Reading the interface of a minibinder for HdeA

Our starting design is a helical minibinder of 83 residues, modelled against the acid stress chaperone HdeA from Providencia.

The target sequence: MKKYFVIGAVITSLASMSAMAADKKDEAKPVAEWTCEEFLAIDDNFYPTAVGVGELLTKKDKVEDAVLDVDGIQTITPLVIDACKKDTKANFVEQVKKAKQ

The starting binder: SIEKMLEELKELIEEAAKETSEEEKERIAERIMRRIAEIGEAIKKSGDKKLEKELYAIQLYFLKLNPEIVAKLLLKFKKKKNQ

Structure prediction before any mutation:
């Protein structure tokens, strides 16, 4: 499960981001372009999931280096929420990056 | 029960992982996300932190299996609108 997940699904960040940017006429917006306001507007049941996506985007490395375990995401999610509430115009992924230190 | 809902959610995630059709995989992934929101609301009402953590783990597992699809779908799920 993990190995095809890492290779096939996420991580050529340039390819994924480019494809999403090319699709913005379909009203999808790449997570890399989200403001904190947009992040805060999603259903809060998905805040951990969104932070997980942001974590993947802050790394060039394989997903095995990402903070996708429960404890890691649980630790940084409230930090990202709080930071985004303080600066709704900030870039969401940058706030995830800062929360990791 | 919430535990039963979580087991059914895990089964849906495994079904999506086996799917080879991109369109069908996305359709199942959207169902999975709707179910996550439903379970998340039920857990909020229960106040059970153990179940909350279990749902987090399942969400992250789902993300690891389907990162591009999940990233694509996140903006479709907004607060209170559920639109």
């Amino acid at each position: 499960m993990k190995k095809y997940f890492v290779i096939g699904a996420v991580i050529t960040s340039l390819a994924s981001m480019s494809a999403m940017a090319a699709d913005k006429k379909d009203e999808a917006k790449p997570v890399a372009e989200w403001t904190c306001e947009e992040f805060l507007a999603i259903d809060d049941n998905f805040y951990p999931t969104a932070v997980g996506v942001g974590e993947l985007l802050t790394k060039k490395d394989k997903v095995e280096d990402a903070v996708l375990d429960v404890d890691g995401i649980q630790t940084i999610t409230p930090l990202v929420i709080d930071a985004c509430k303080k600066d709704t115009k900030a870039n969401f992924v940058e706030q995830v990056k800062k929360a990791k230190q | 029960s919430i535990e039963k809902m979580l087991e059914e959610l895990k089964e849906l995630i495994e079904e999506a992982a086996k799917e080879t059709s991109e369109e069908e995989k996305e359709r199942i992934a959207e169902r999975i996300m709707r179910r996550i929101a439903e379970i998340g609301e039920a857990i909020k009402k229960s106040g059970d932190k153990k179940l909350e953590k279990e749902l987090y783990a399942i969400q992250l597992y789902f993300l690891k299996l389907n990162p591009e699809i999940v990233a694509k779908l996140l903006l479709k799920f907004k607060k209170k609108k559920n639109q």

The binder's second helix rests against target Phe46, beside the acidic Asp43 and Asp44. Its third helix runs along target Pro48, Val53, Leu68 and Val70, its fourth reaches Trp34, and its tail follows the target backbone around Ala41. Every structure and every effect on binding here is a computed estimate, not a measurement. We compare each design with the baseline, the best one up to that point.

Following K44R/K79E, the binder is predicted to hold the target less tightly, so the baseline stays. Binder Lys79 hydrogen-bonds to target Tyr47 and the backbone of Leu40, Ala41 and Ile42. Glutamate keeps only the Ala41 link and brings negative charge near target Asp44. Binder Arg44, meanwhile, trades the salt bridge to that aspartate for a hydrogen bond to target Asn45, and the binder shifts. Either substitution could be costly beside this acidic patch.

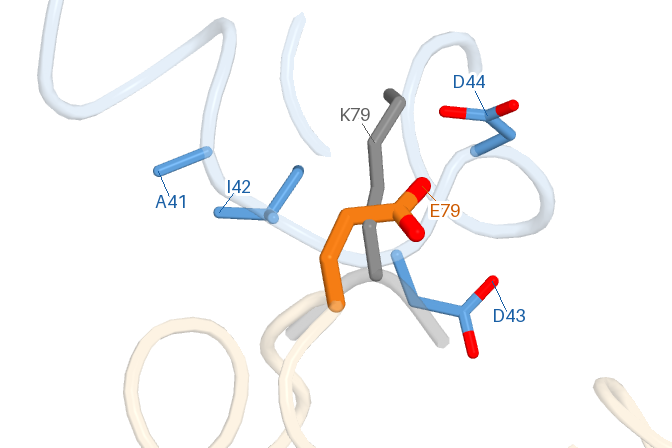
K79E, with the old binder laid onto the new pose, showing the old side chain in gray, the new one in orange, and target Ala41, Ile42, Asp43 and Asp44 in blue. Dashes in these pictures mark polar contacts in a single prediction; the description keeps to bonds found in a majority of the models.

Here's what K53F/L63V does in the model: it leaves affinity about unchanged, and we keep the baseline. Binder Phe53 gives up a salt bridge to target Asp71 but adds contact with Gln74. The smaller binder Val63 loses target Gly52 and Leu68, keeps Val53 and Leu56, and finds Thr49. The gains may simply offset the losses.

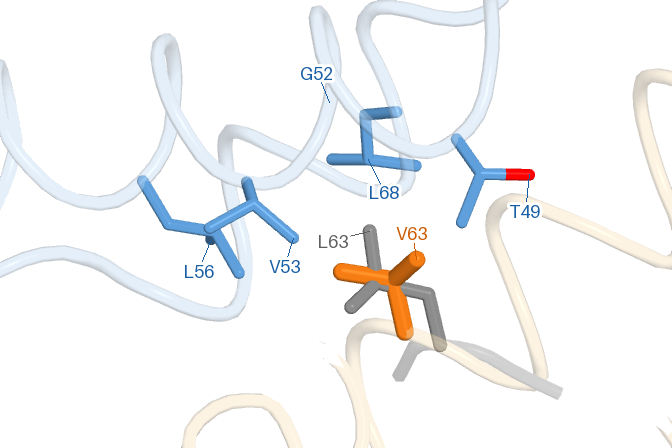
L63V beside target Thr49, Gly52, Val53, Leu56 and Leu68.

As for L63Y/A71F/K79G, the binder is expected to bind more loosely, and we set it aside. Binder Phe71 leans on target Val31 and Val53, which alanine only grazed. But binder Tyr63 loses target Gly52, and binder Gly79 retains only the backbone bond to target Ala41. The binder moves, and we cannot separate possible crowding by two rings from the loss of the lysine.

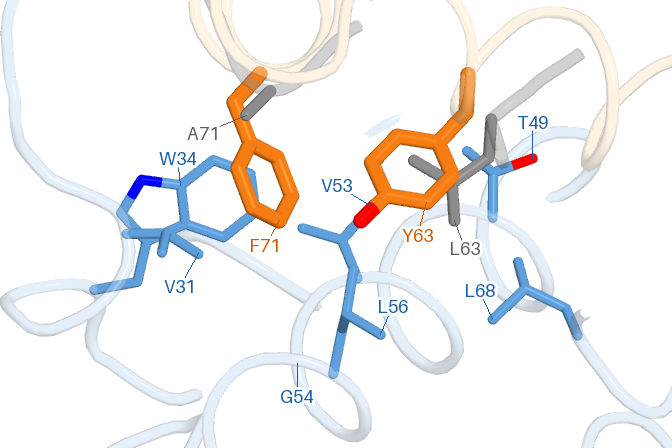
L63Y and A71F among target Val31, Trp34, Val53, Leu56 and Leu68.

Consider A71G/L74G. Relative to the baseline, predicted affinity is lowered, so neither is kept. Binder Leu74 sits against target Trp34, Phe46 and Ala50, whereas glycine there only brushes Lys29 and Trp34. Binder Gly71 makes no lasting contact, and the binder settles differently. Lost hydrophobic burial is a likely cause, though two glycines may also loosen the helix.

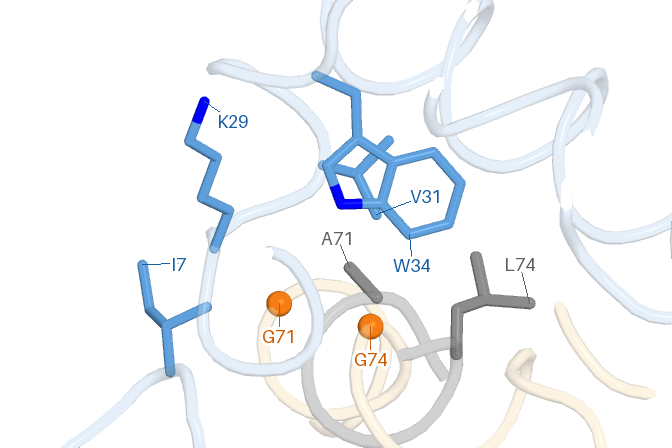
L74G and A71G near target Lys29, Val31 and Trp34, with the old binder laid onto the new pose.

With A17I/L63H in place, the binder plausibly binds worse in the model, and the baseline stands. Binder position 17 is off the interface either way. Binder His63 loses target Leu56, and as the binder repositions, its Gln59 lets go of the backbone of target Asn45. A polar ring probably suits this greasy patch poorly, although an indirect effect of the isoleucine remains possible.

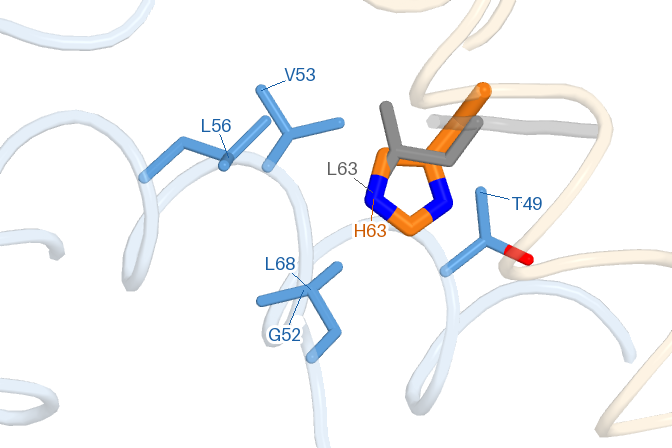
L63H beside target Gly52, Val53, Leu56 and Leu68.

Following E41L/L75I, the binder should, by prediction, bind about as tightly as the baseline, which we retain. Binder Leu41 removes a negative charge near target Asp43 and Asp44, but also a hydrogen bond to Asn45, perhaps an even trade. Binder Ile75 stays on target Trp34 and releases Lys29.

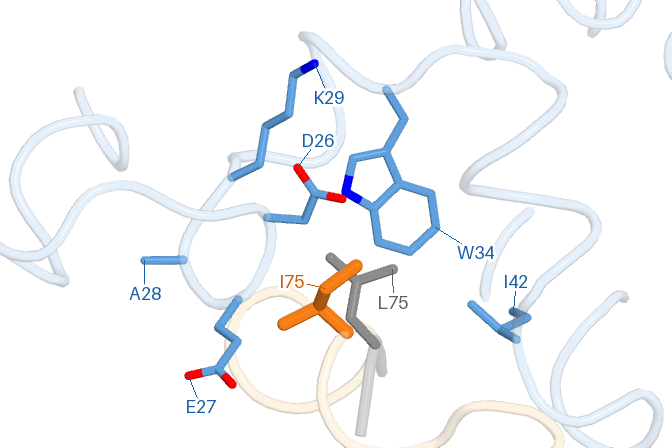
L75I near target Lys29, Trp34 and Ile42.

Here's what L74Y/L75F does: it lowers predicted affinity, and we pass it over. Binder Tyr74 keeps the leucine's partners and adds a hydrogen bond to target Thr49, while binder Phe75 extends to target Ala28. Elsewhere, however, binder Ala37 leaves target Phe46, and the tail loses its bond to the backbone of target Leu40. The larger rings may gain locally at their neighbours' expense.

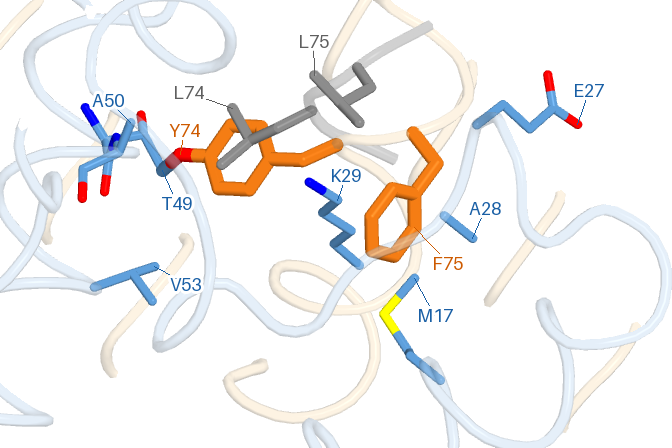
L74Y and L75F with target Ala28, Lys29, Thr49 and Ala50.

Turning to E14V/N82K, modelled binding is much like that of the baseline, so nothing is carried forward. Neither binder position holds a steady target contact, before or after. Binder Lys64 slips off target Leu68 and binder Lys79 off the target Ile42 backbone, without evident cost.

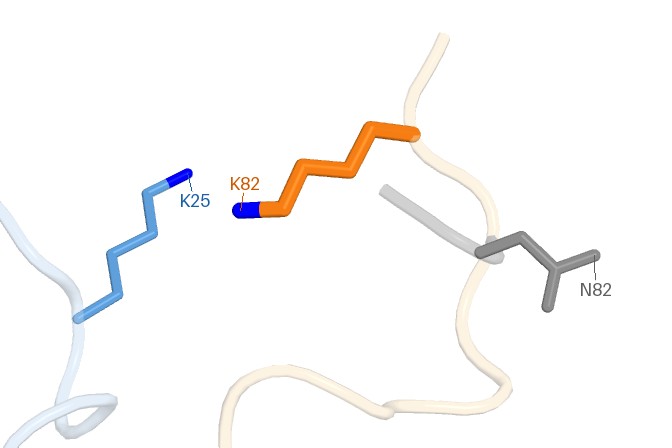
N82K and target Lys25, with the old binder laid onto the new pose.

Consider A37K/L65A/E68R. Computed affinity is neither clearly raised nor lowered, and the baseline remains. Binder Lys37 keeps the alanine's contact with target Phe46 and adds a salt bridge to Asp43. Binder Arg68 forfeits a hydrogen bond to target Ser16, and position 65 stays out of contact. An attractive new charge pair need not improve the whole design.

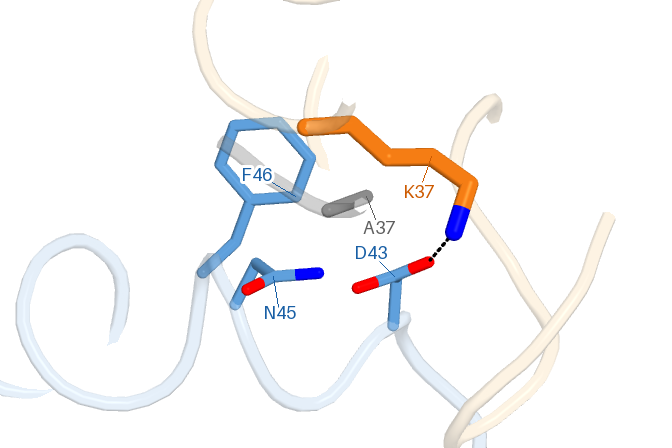
A37K beside target Asp43, Asn45 and Phe46.

With P67Y/E68L in place, the predicted binding is about the same, and we keep neither. Binder Tyr67 skims target Ile11 where proline met Val10. Binder Leu68 exchanges the hydrogen bond to target Ser16 for contact with Leu14. These contacts with the target's N-terminal stretch appear easy to swap.

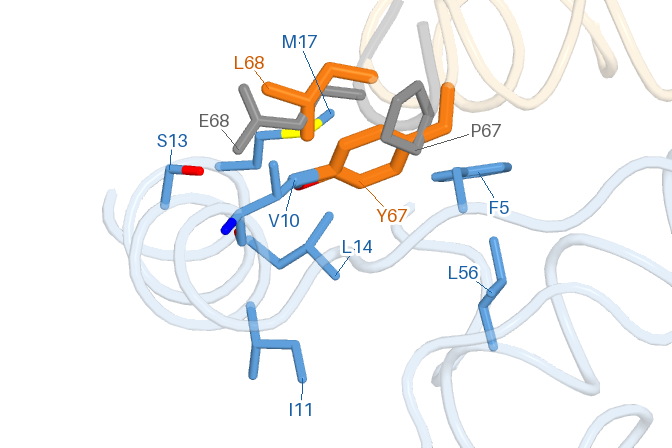
P67Y and E68L near target Val10, Ile11 and Leu14.

Following E41L/L63I, the binder is expected to bind less tightly, so the baseline holds. Binder Leu41 has no stable partner, and binder Ile63 meets only target Thr49 and Val53, losing Gly52, Leu56 and Leu68. The binder shifts, breaking its Lys44 salt bridge to target Asp44, though its Lys79 picks that partner up. Since E41L was tolerated alongside L75I, suspicion falls on the isoleucine. Branching near the backbone cannot be the whole explanation, because valine was tolerated here alongside K53F.

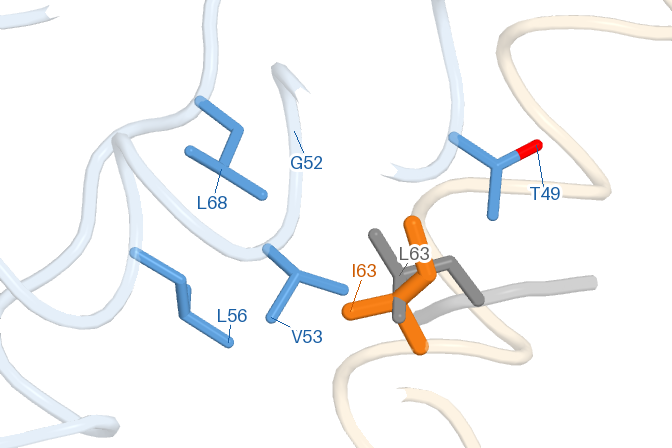
L63I among target Thr49, Gly52, Val53, Leu56 and Leu68.

Here's what K64H/K72R/F77Y does to predicted affinity: very little, and the baseline continues. Binder His64 leaves target Leu68, and binder Arg72 reaches target Ala28 but approaches the like-charged Lys24. Binder Tyr77 does just what phenylalanine did, lying against target Phe46 and bonding backbone to backbone with Asp43. Its extra hydroxyl seems to be tolerated.

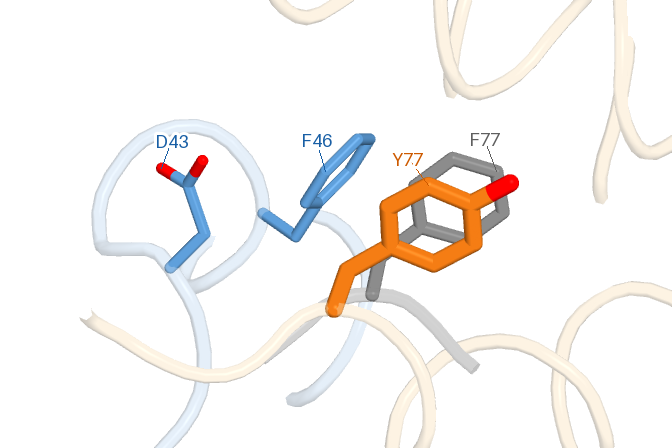
F77Y beside target Asp43 and Phe46.

As for E52A/Y56I, the binder is predicted to bind more tightly, and this becomes our baseline. Binder Ile56 touches the same target residues as the tyrosine, Pro48 and Gln74, and binder position 52 remains off the interface. Binder Lys53 gains target Gln74, while Lys79 loses its bond to target Ile42. The contacts hardly explain the gain. A compact side chain may fit better, or removing a glutamate may help near an acidic target.

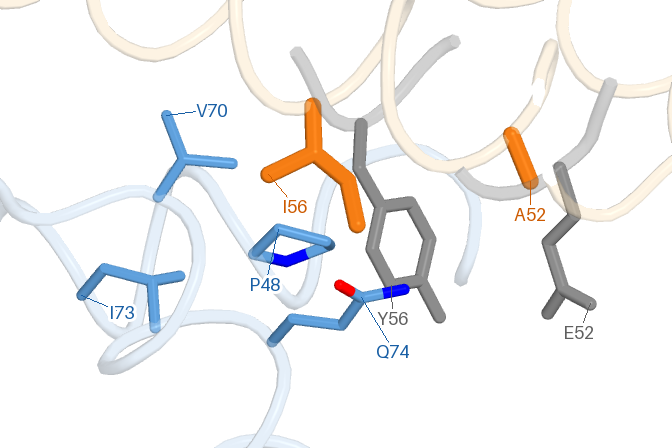
Y56I and E52A with target Pro48, Val70, Ile73 and Gln74.

Consider A37R/D48S/K72R. Predicted affinity is raised, and all three join the baseline. Binder Arg37 spans target Phe46 and Asp43, where alanine reached only Phe46, and binder Lys79 recovers its bond to target Ile42. Binder Ser48 and Arg72 have no steady partners. Arginine is a tempting explanation, but lysine reached the same target residues without a net gain, so the other substitutions may matter too, including the removal of another negative charge.

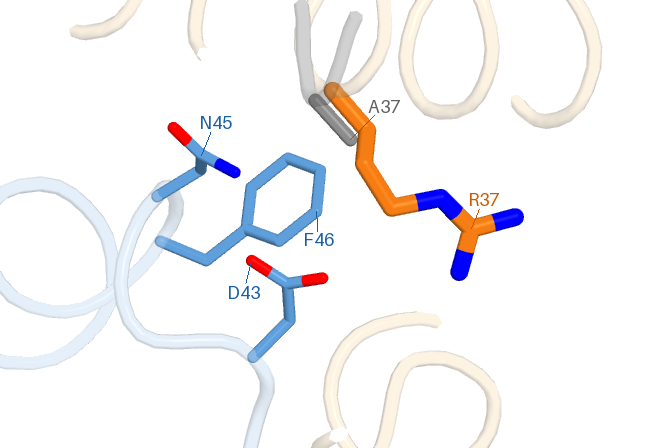
A37R beside target Asp43, Asn45 and Phe46.

With L75K/K78P in place, the binder plausibly binds better in the model, and we adopt both. Binder Lys75 leaves target Lys29, keeps Trp34 and forms a salt bridge with Glu38. Lysine suits such a spot, with a hydrocarbon stem for the ring and a charged tip for the acid. Binder Pro78 only brushes target Ala41, where lysine rested, but may stiffen the tail. Binder Lys64 also gains a bond to the target Ala66 backbone, while Lys79 again loses target Ile42.

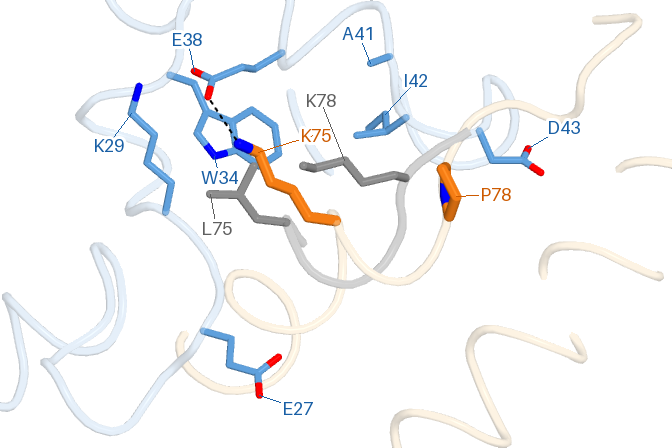
L75K and K78P near target Trp34, Glu38, Ala41, Ile42 and Asp43.

Following R37A/K75M/P78K, the binder is predicted to bind less tightly, and the baseline is unchanged. Binder Met75 still touches target Trp34 and Glu38 but cannot form the salt bridge. Binder Ala37 gives up target Asp43, and binder Lys78 returns to target Ala41. This fits a role for positive charge at 37 and 75, though the proline disappears in the same step.

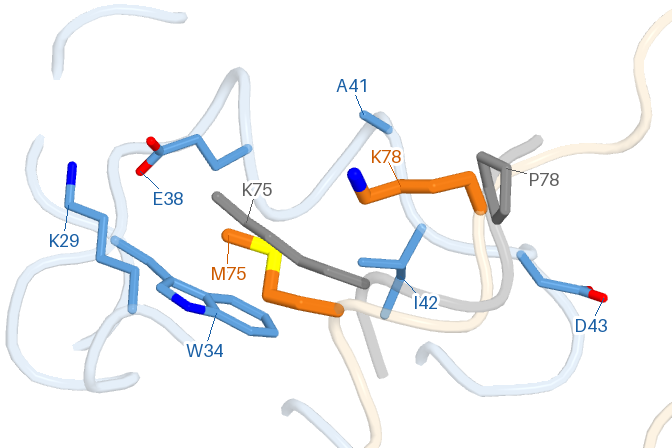
K75M and P78K near target Trp34, Glu38, Ala41 and Asp43.

Here's what K64L/K79L does: it lowers predicted affinity sharply, and we keep neither. Binder Leu64 stays on target Leu68 but lacks the hydrogen bond to Ala66. Binder Leu79 loses both target Tyr47 and the Ala41 backbone, and the binder shifts. An earlier design tolerated histidine at 64, whereas every design replacing Lys79 has fared worse, so the lost tail anchor is the likelier cause.

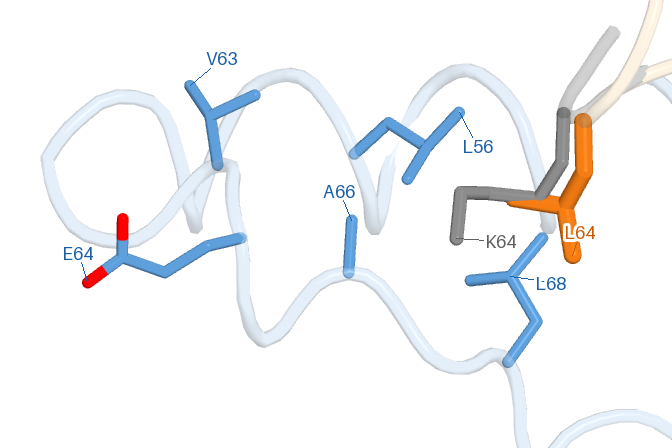
K64L near target Val63, Glu64, Ala66 and Leu68.

The best design overall is therefore the one carrying A37R/D48S/E52A/Y56I/K72R/L75K/K78P. It is predicted to bind far better than the start, with a confidently modelled interface.

Its sequence: SIEKMLEELKELIEEAAKETSEEEKERIAERIMRRIREIGEAIKKSGSKKLAKELIAIQLYFLKLNPEIVARLLKKFPKKKNQ

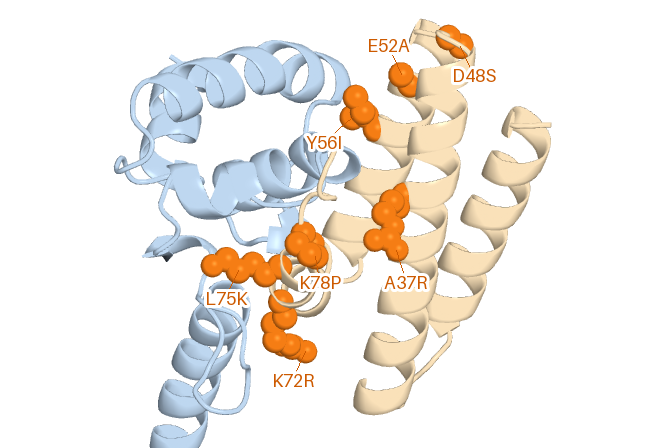
The final complex, with the target in pale blue, the binder in pale orange, and side chains that differ from the start as orange spheres.

So what does this target want? Because substitutions always came in groups, each preference is an inference. The predictions favor a hydrophobic centre: binder Leu63 against target Gly52, Val53, Leu56 and Leu68, and binder Leu74 against target Trp34, Phe46 and Ala50. The best design also covers target Phe46 with Met33, Ile36 and an aromatic at 77, and sets Ile56 against target Pro48 and Leu60 against target Val70.

Around that centre, they favor long, positive side chains facing the target's acids: binder Arg37 by Asp43, Lys44 by Asp44 and Lys75 by Glu38. Above all, they favor keeping binder Lys79 bonded to target Tyr47 and the Ala41 backbone, here with proline just before it. They argue against glutamate, glycine or leucine at 79, against tyrosine, histidine or isoleucine at 63, and against either stripping the fourth helix to glycines or loading it with large rings at 71, 74 and 75.